Designing a minibinder against a Robinsoniella sigma-70 region 4 protein

A helical surface that mixes greasy side chains with acids and bases poses an awkward problem: a binder has to cover the nonpolar parts without stranding charged groups away from water. That was the situation on this target, an RNA polymerase sigma-70 region 4 domain-containing protein from Robinsoniella, possibly just one domain of it.

Target sequence: MPKGGNRYVCIYKTEIWEEYEMLDKKMLEEYKVLGKEIASLKMQLADKKNQAMGCSKDKRRRVLELEKKLKHQMEECEVQKLEVEEFITDIEDVTTRMIFRYLYLENLTQKEVERKIHLDQSVISKRVTRYLKLHSMHKNT

Starting binder, 81 residues: MISAAERRRLRRVLDRLMDVFDAFENIQNNGLTESSLQAMENALADFRSAKSEAESVSSKVEKAQAFFESQFEELKAQLEQ

Here is the predicted structure of the unmutated complex.
Amino acid sequence: MPKGGNRYVCIYKTEIWEEYEMLDKKMLEEYKVLGKEIASLKMQLADKKNQAMGCSKDKRRRVLELEKKLKHQMEECEVQKLEVEEFITDIEDVTTRMIFRYLYLENLTQKEVERKIHLDQSVISKRVTRYLKLHSMHKNT
Amino acid sequence: MISAAERRRLRRVLDRLMDVFDAFENIQNNGLTESSLQAMENALADFRSAKSEAESVSSKVEKAQAFFESQFEELKAQLEQ
């Protein structure tokens, strides 16, 4: 049975790399949602700071604990935004880097990206997919 | 939508599964020894711990786990002979 496992190892390894690719793509696509979430959390933090100033001692303690949770959530979003930015900045190929910047950092529509890069949607999509298959955000390569 | 925390837990699950891959490949390439079997057992234990922290994992992860758990038991039996 040890010898019979090598073919399955190749298949499982491929499927696990697809799982990494899916997580990486989701994180890239969520960049604009992270920006919206940070803006919302900033507004909620301002509201809780005002609320804490006007509360009784017991209610104030609960409000301050919620403020800490909101601040932690905002900091987590900011770290994730930075990870996406670093990943894209590290792309060596200029055309591929610009595609990722337009799609994920600048949130341009597919049509706007086609006009700026002079490549059609199918070529853009293939470049993104190929890059993610070869490079993982969680690898140091 | 997966939360940021759950995404990190899932990445750890995948990282620990890749460690199991590496331990298994080491046995295949360099031979089955008490030490290499222990390394695979340790990698499987770490994977199980990471998996328990995640809310759920994909069927692909479950299938890979089942394969490596089975392979570990067979390698253990082989070494004991």

All structures and binding changes here were computed, from a model's assessment of each variant's interface, and none was measured. A script chose the changes and applied them to the best design so far, which I call the reference.

At the start, the binder's first helix lay along the target, with L10, L14, L17, M18, F21 and F24 covering a strip that included the target's V9, Y12, I16, Y20 and L23. The binder's third helix added contacts around the target's Y8, V9 and Y12.

The first design, E25Q, left the modelled interaction about the same. Binder E25 had formed a salt bridge with the target's K13, whereas the neutral glutamine found no lasting partner, and binder M18 also lost touch with that lysine. The ion pair apparently contributed little, as is common where water competes for the charges.

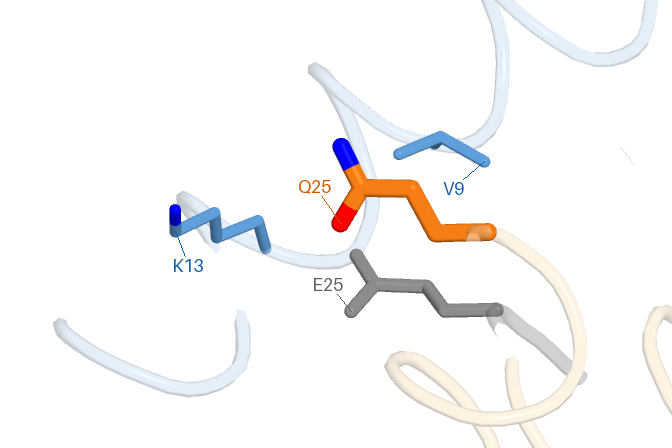
E25Q near the target's V9 and K13, with the old side chain in gray, the new one in orange and target residues in blue. Here and below, any dashes link polar atoms that lie close in one sampled model; a bond that most other predictions lack is treated as absent in the text.

E25D made no real difference to predicted binding. Aspartate kept the charge on a shorter arm, but gave up the bridge to the target's K13 and only grazed its N6. Again the starting design stayed as the reference.

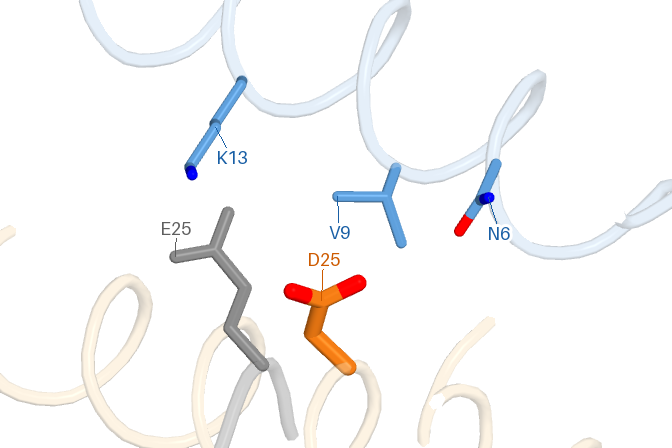
E25D with the target's N6, V9 and K13.

With R8M, the modelled interaction held steady. The arginine had only brushed the target's E76 and Q80, and methionine made no persistent contact, so little was lost or gained. The change was not kept.

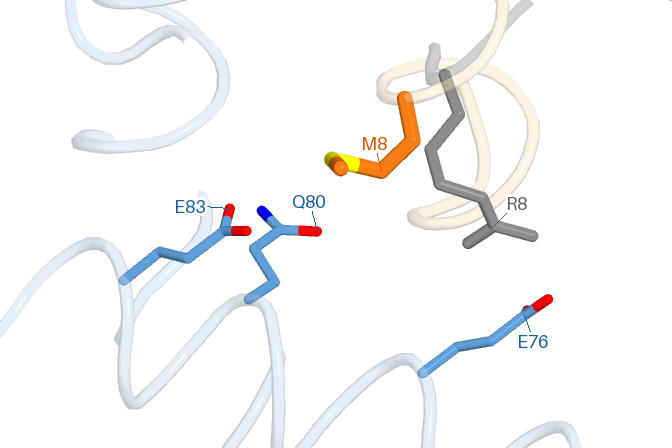
R8M beside the target's E76, Q80 and E83.

L14H, D15L and Q28L together were predicted to diminish binding. Binder L14 had rested against the target's I16, E19 and Y20, with a backbone hydrogen bond to Y20. Histidine touched the target's E19, Y20 and L23 but lost I16 and that bond. Leucine at 15 replaced the aspartate's hydrogen bonds to target Y20 with nonpolar contact there and at N140, while leucine at 28 reached target N6. Binder K60 also lost its bridge to target E18. Disturbing the area around the tyrosine was a plausible cause, though no single change could be blamed.

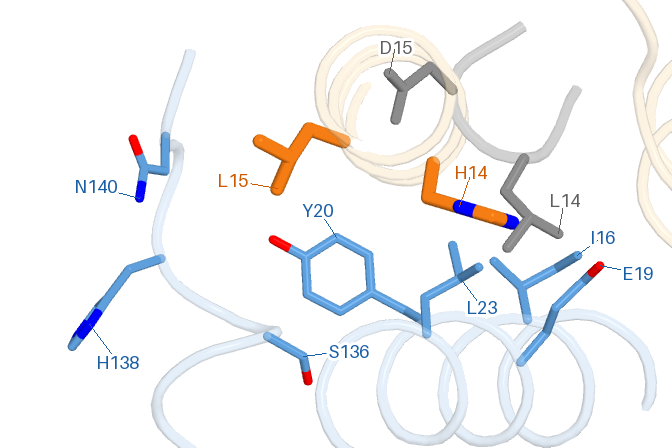
L14H and D15L among the target's I16, E19, Y20, L23 and N140.

The combination of L14N, Q28K and K63L made the modelled interaction much weaker. Asparagine at 14 kept the contact and backbone bond with the target's Y20 but no longer covered its I16 or E19. The new lysine at 28 hydrogen-bonded to target N6, and leucine at 63 lay against target Y12 as the lysine had. Both this design and the previous one put a polar group at 14 and lost contact there with target I16, suggesting a preference for a hydrophobic residue, although both also altered position 28.

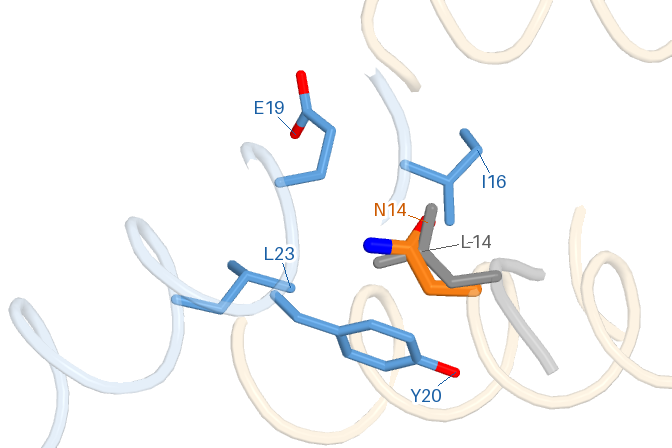
L14N with the target's I16, E19, Y20 and L23.

Next came R11Q, M18K and E74V, and the modelled interaction got weaker. Binder R11 had touched the target's L23, paired with D24 and hydrogen-bonded to H138; glutamine merely rested against H138. Binder M18 had fitted against the target's K13, I16 and W17, whereas lysine only skimmed I16 and Y20. Position 74 stayed out of contact. A charge in methionine's largely greasy spot, near a target lysine, may have been costly, but the changes were not separated.

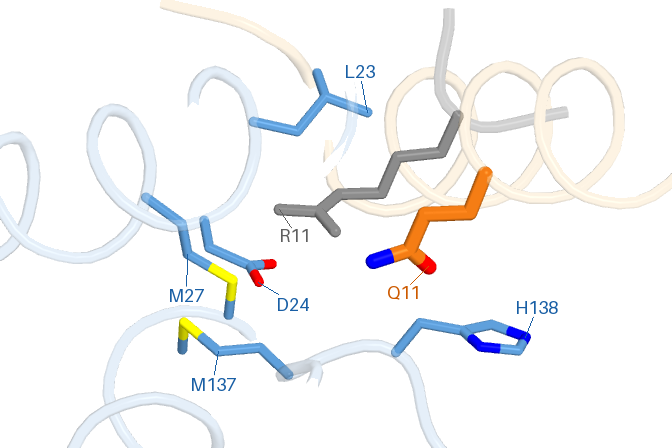
R11Q near the target's L23, D24, M27 and H138.

Predicted binding was essentially unmoved by R8V, E25N and E74K. Neither valine at 8 nor lysine at 74 engaged the target, and asparagine at 25 traded the bridge to target K13 for a glancing touch on V9. The starting design remained the reference.

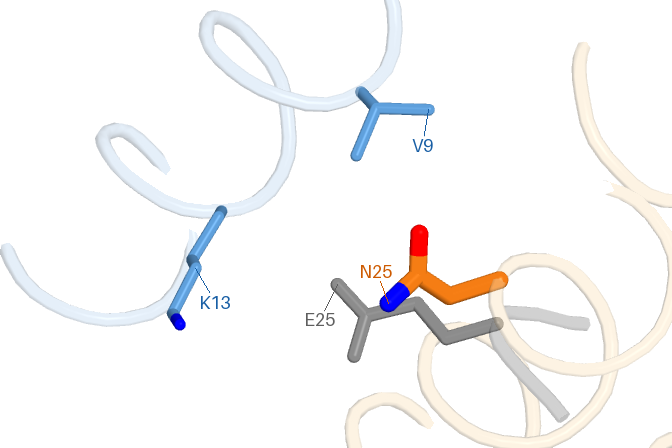
E25N with the target's V9 and K13.

R11L on its own was predicted to boost binding. Leucine gave up the arginine's salt bridge to the target's D24 and hydrogen bond to H138, and instead nestled against its Y20, L23 and H138. Binder A4 also gained contact and a backbone hydrogen bond with target Q80. Two rings and a leucine probably made a better home for a compact hydrocarbon than for a polar group, which was also consistent with the earlier glutamine design. This became the reference.

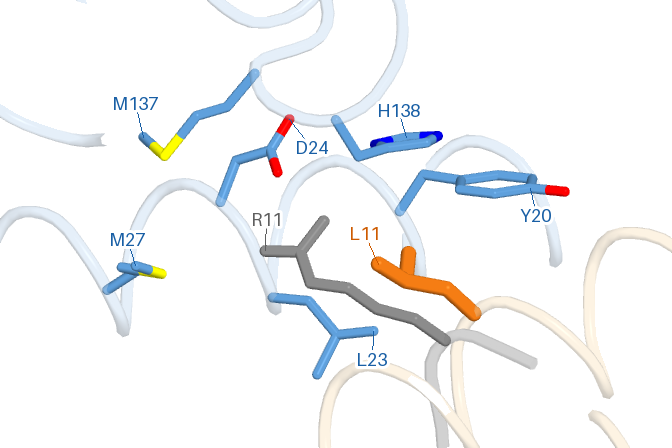
R11L among the target's Y20, L23, D24, M27 and H138.

Adding R7I, L17W and E25Q made the modelled interaction far weaker. In the reference, binder R7 had paired with the target's D24 and leaned on M27, binder L17 had touched target I16, and binder E25 had touched target V9. The variant could not be placed reliably on the target, so there were no new contacts to explain the drop, and it was discarded.

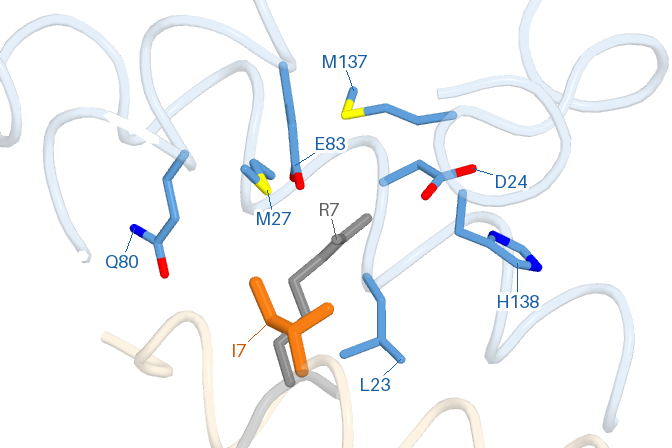
R7I, with the variant laid onto the earlier design's pose, near the target's D24, M27, Q80 and E83.

D22E had no appreciable effect on predicted binding. Neither acid held a contact with the target. Elsewhere, binder M18 gained contact with target W17, while binder K63 let go of target Y12 and E15. The reference stood.

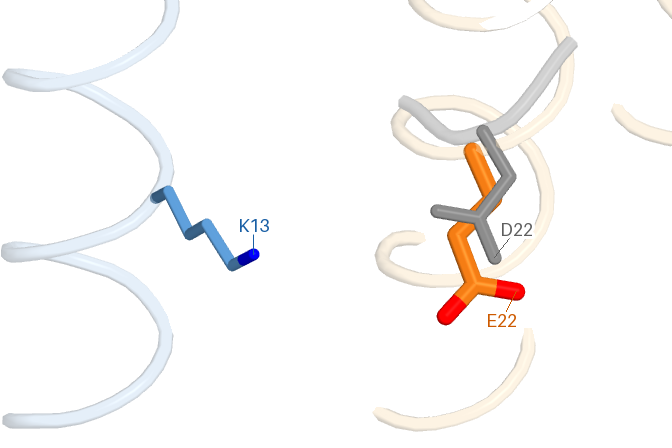
D22E and the target's K13.

After I2S, the modelled interaction was about as strong as before. The isoleucine, in the binder's opening loop, had only flicked past the target's L23, K26 and E30, and serine had no regular partner. Binder M1 lost its contacts with target E30 and V33, and binder A4 its backbone bond to target Q80, so these seemed dispensable. The serine was not retained.

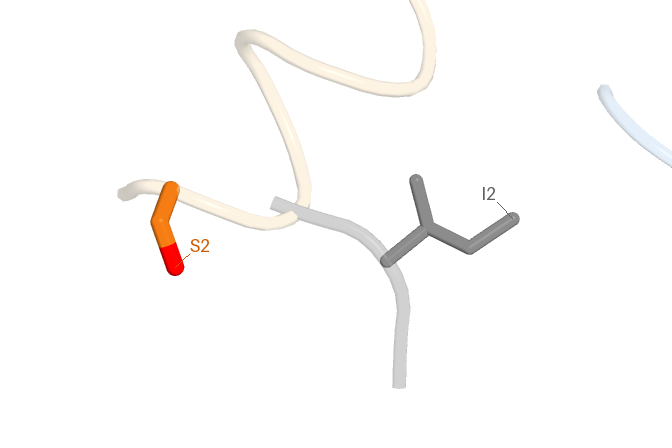
I2S, with the old binder laid onto the new pose and no target residue close enough to be drawn.

A5V, L17W and F21V together made the modelled interaction stronger. Tryptophan at 17 spread across the target's Y12, E15 and I16, where leucine had reached only I16. Valine at 21 touched target V9 as well as K13, the phenylalanine's partner in the reference, and valine at 5 grazed target E76 as alanine had. Binder D22 gained a bridge to target K13 and binder F68 reached target Y12, while several contacts went, including binder L14's backbone bond to target Y20. Enlarging one side chain and shrinking another a helical turn away may have improved the fit, but the credit could not be assigned. All three changes entered the reference.

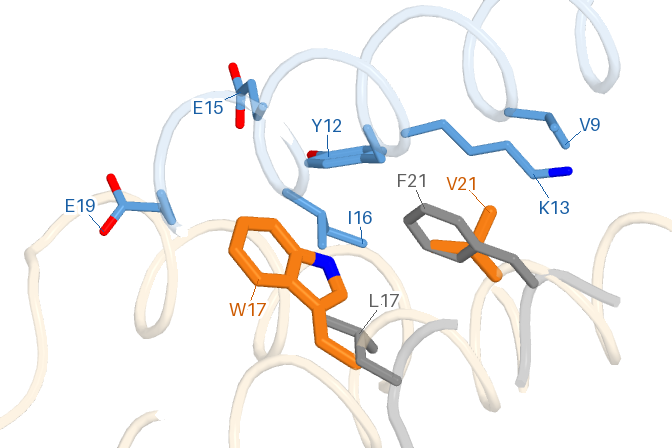
F21V and L17W against the target's V9, Y12, K13, E15 and I16.

F24Y neither boosted nor diminished predicted binding. Both rings lay over the target's G5 and V9, and the added hydroxyl found no hydrogen-bond partner on the target. Phenylalanine stayed.

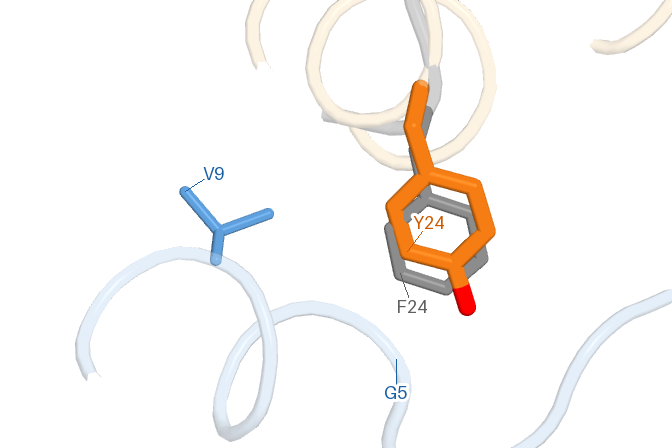
F24Y over the target's G5 and V9.

When R7I was made alone, the modelled interaction got stronger. The arginine had by then been touching the target's M27 and pairing with E83; isoleucine kept only the methionine contact. Nearby, binder I2 gained a backbone bond to target E30, binder A4 reached target C77 and binder V5 reached target H72, though binder M1 left target L34. A compact hydrophobe perhaps let this end of the helix settle better. The change was carried forward, and its presence in an earlier, much weaker design showed how much the accompanying residues could matter.

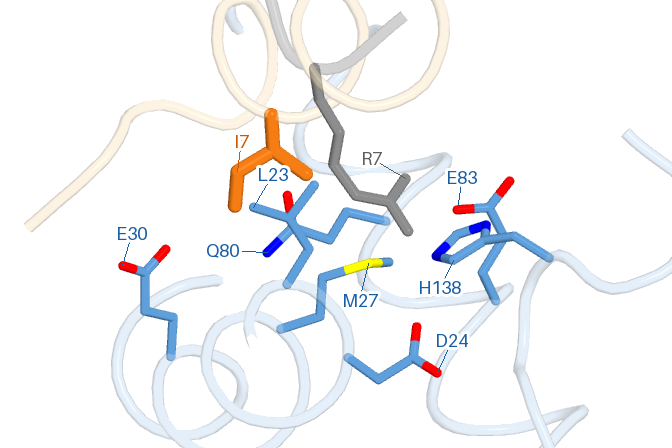
R7I near the target's L23, M27, E30, Q80 and E83.

Q78I was predicted to diminish binding. Neither residue at this third-helix position made sustained contact with the target. Binder L75 picked up the target's M1, while binder V5 lost target H72 and binder K60 lost its bridge to target E19. Any effect was presumably indirect, and the contacts did not really explain it. Glutamine was kept.

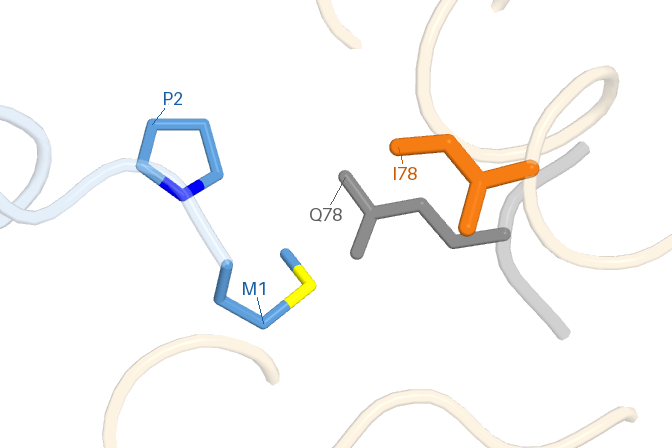
Q78I with the target's M1 and P2.

The reversal W17L left predicted binding roughly level. Leucine drew back from the target's Y12 and E15 to touch only I16. Meanwhile binder L14 regained target I16, and binder S58 hydrogen-bonded to target E19 as binder K60's bridge to it disappeared. The large ring was thus not essential in this background, hinting that A5V or F21V mattered more to the earlier gain. The reference kept its tryptophan.

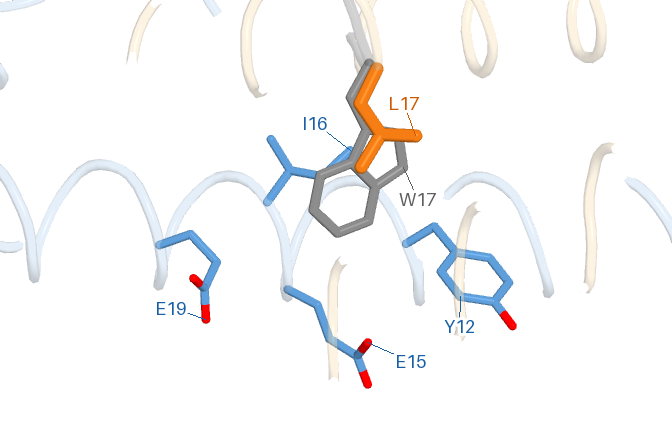
W17L beside the target's Y12, E15, I16 and E19.

With G31E, the modelled interaction became much weaker. The glycine sat in a binder loop without any regular target contact, and the variant yielded no trustworthy placement. Glycine can adopt backbone angles that other residues resist, so the loop may have needed it, but no contact supported that guess. The change was dropped.

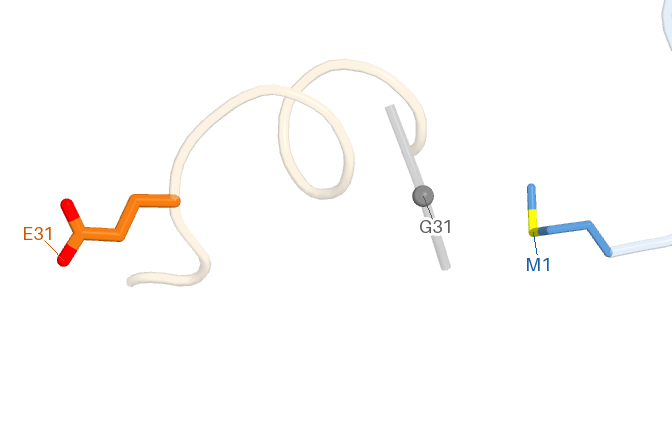
G31E, with the variant laid onto the earlier design's pose, near the target's M1.

D15E produced no clear shift in predicted binding. Aspartate had hydrogen-bonded to the target's Y20, whereas the longer glutamate only brushed Y20 and N140. Those bonds therefore seemed optional, at least while an acid remained there. The reference was unchanged.

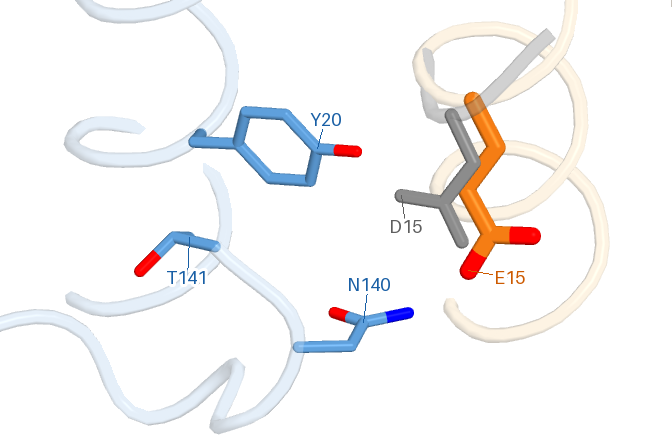
D15E with the target's Y20, N140 and T141.

The best design overall carried A5V, R7I, R11L, L17W and F21V. Its predicted binding was far stronger than that of the start, and its interface was modelled with confidence.

Final sequence: MISAVEIRRLLRVLDRWMDVVDAFENIQNNGLTESSLQAMENALADFRSAKSEAESVSSKVEKAQAFFESQFEELKAQLEQ

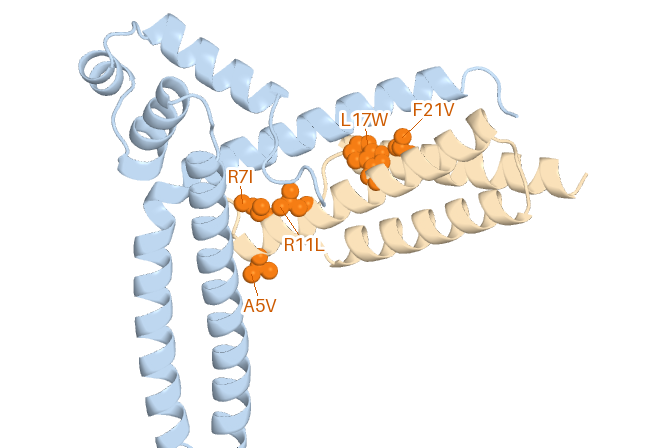
The whole final complex, with the target in pale blue, the binder in pale orange and side chains that differ from the start as orange spheres.

For this target, the predictions favored a continuous hydrophobic face on the binder's first helix. The clearest evidence was for compact aliphatic residues in place of arginine: isoleucine at 7 against the target's M27, and leucine at 11 against its Y20, L23 and H138. Leucine at 14 near target Y20 and methionine at 18 against target K13 and I16 also appeared favored, although they were only changed in combinations. Valines at 5 and 21 belonged to an improved design, position 17 accepted leucine or tryptophan over target I16, and position 24 took either phenylalanine or tyrosine over target G5 and V9. Binder A64, F67 and F68 covered target Y12 but were never varied.

Polar contacts mattered less in the models. Binder positions 8 and 25 tolerated several substitutions when tested on the starting design, and 15 and 22 accepted either acid. The predictions argued against polar or charged residues at 14 and 18, against combining R7I, L17W and E25Q without the two valines, and against G31E and Q78I, even though the original residues at those two positions lay outside the interface.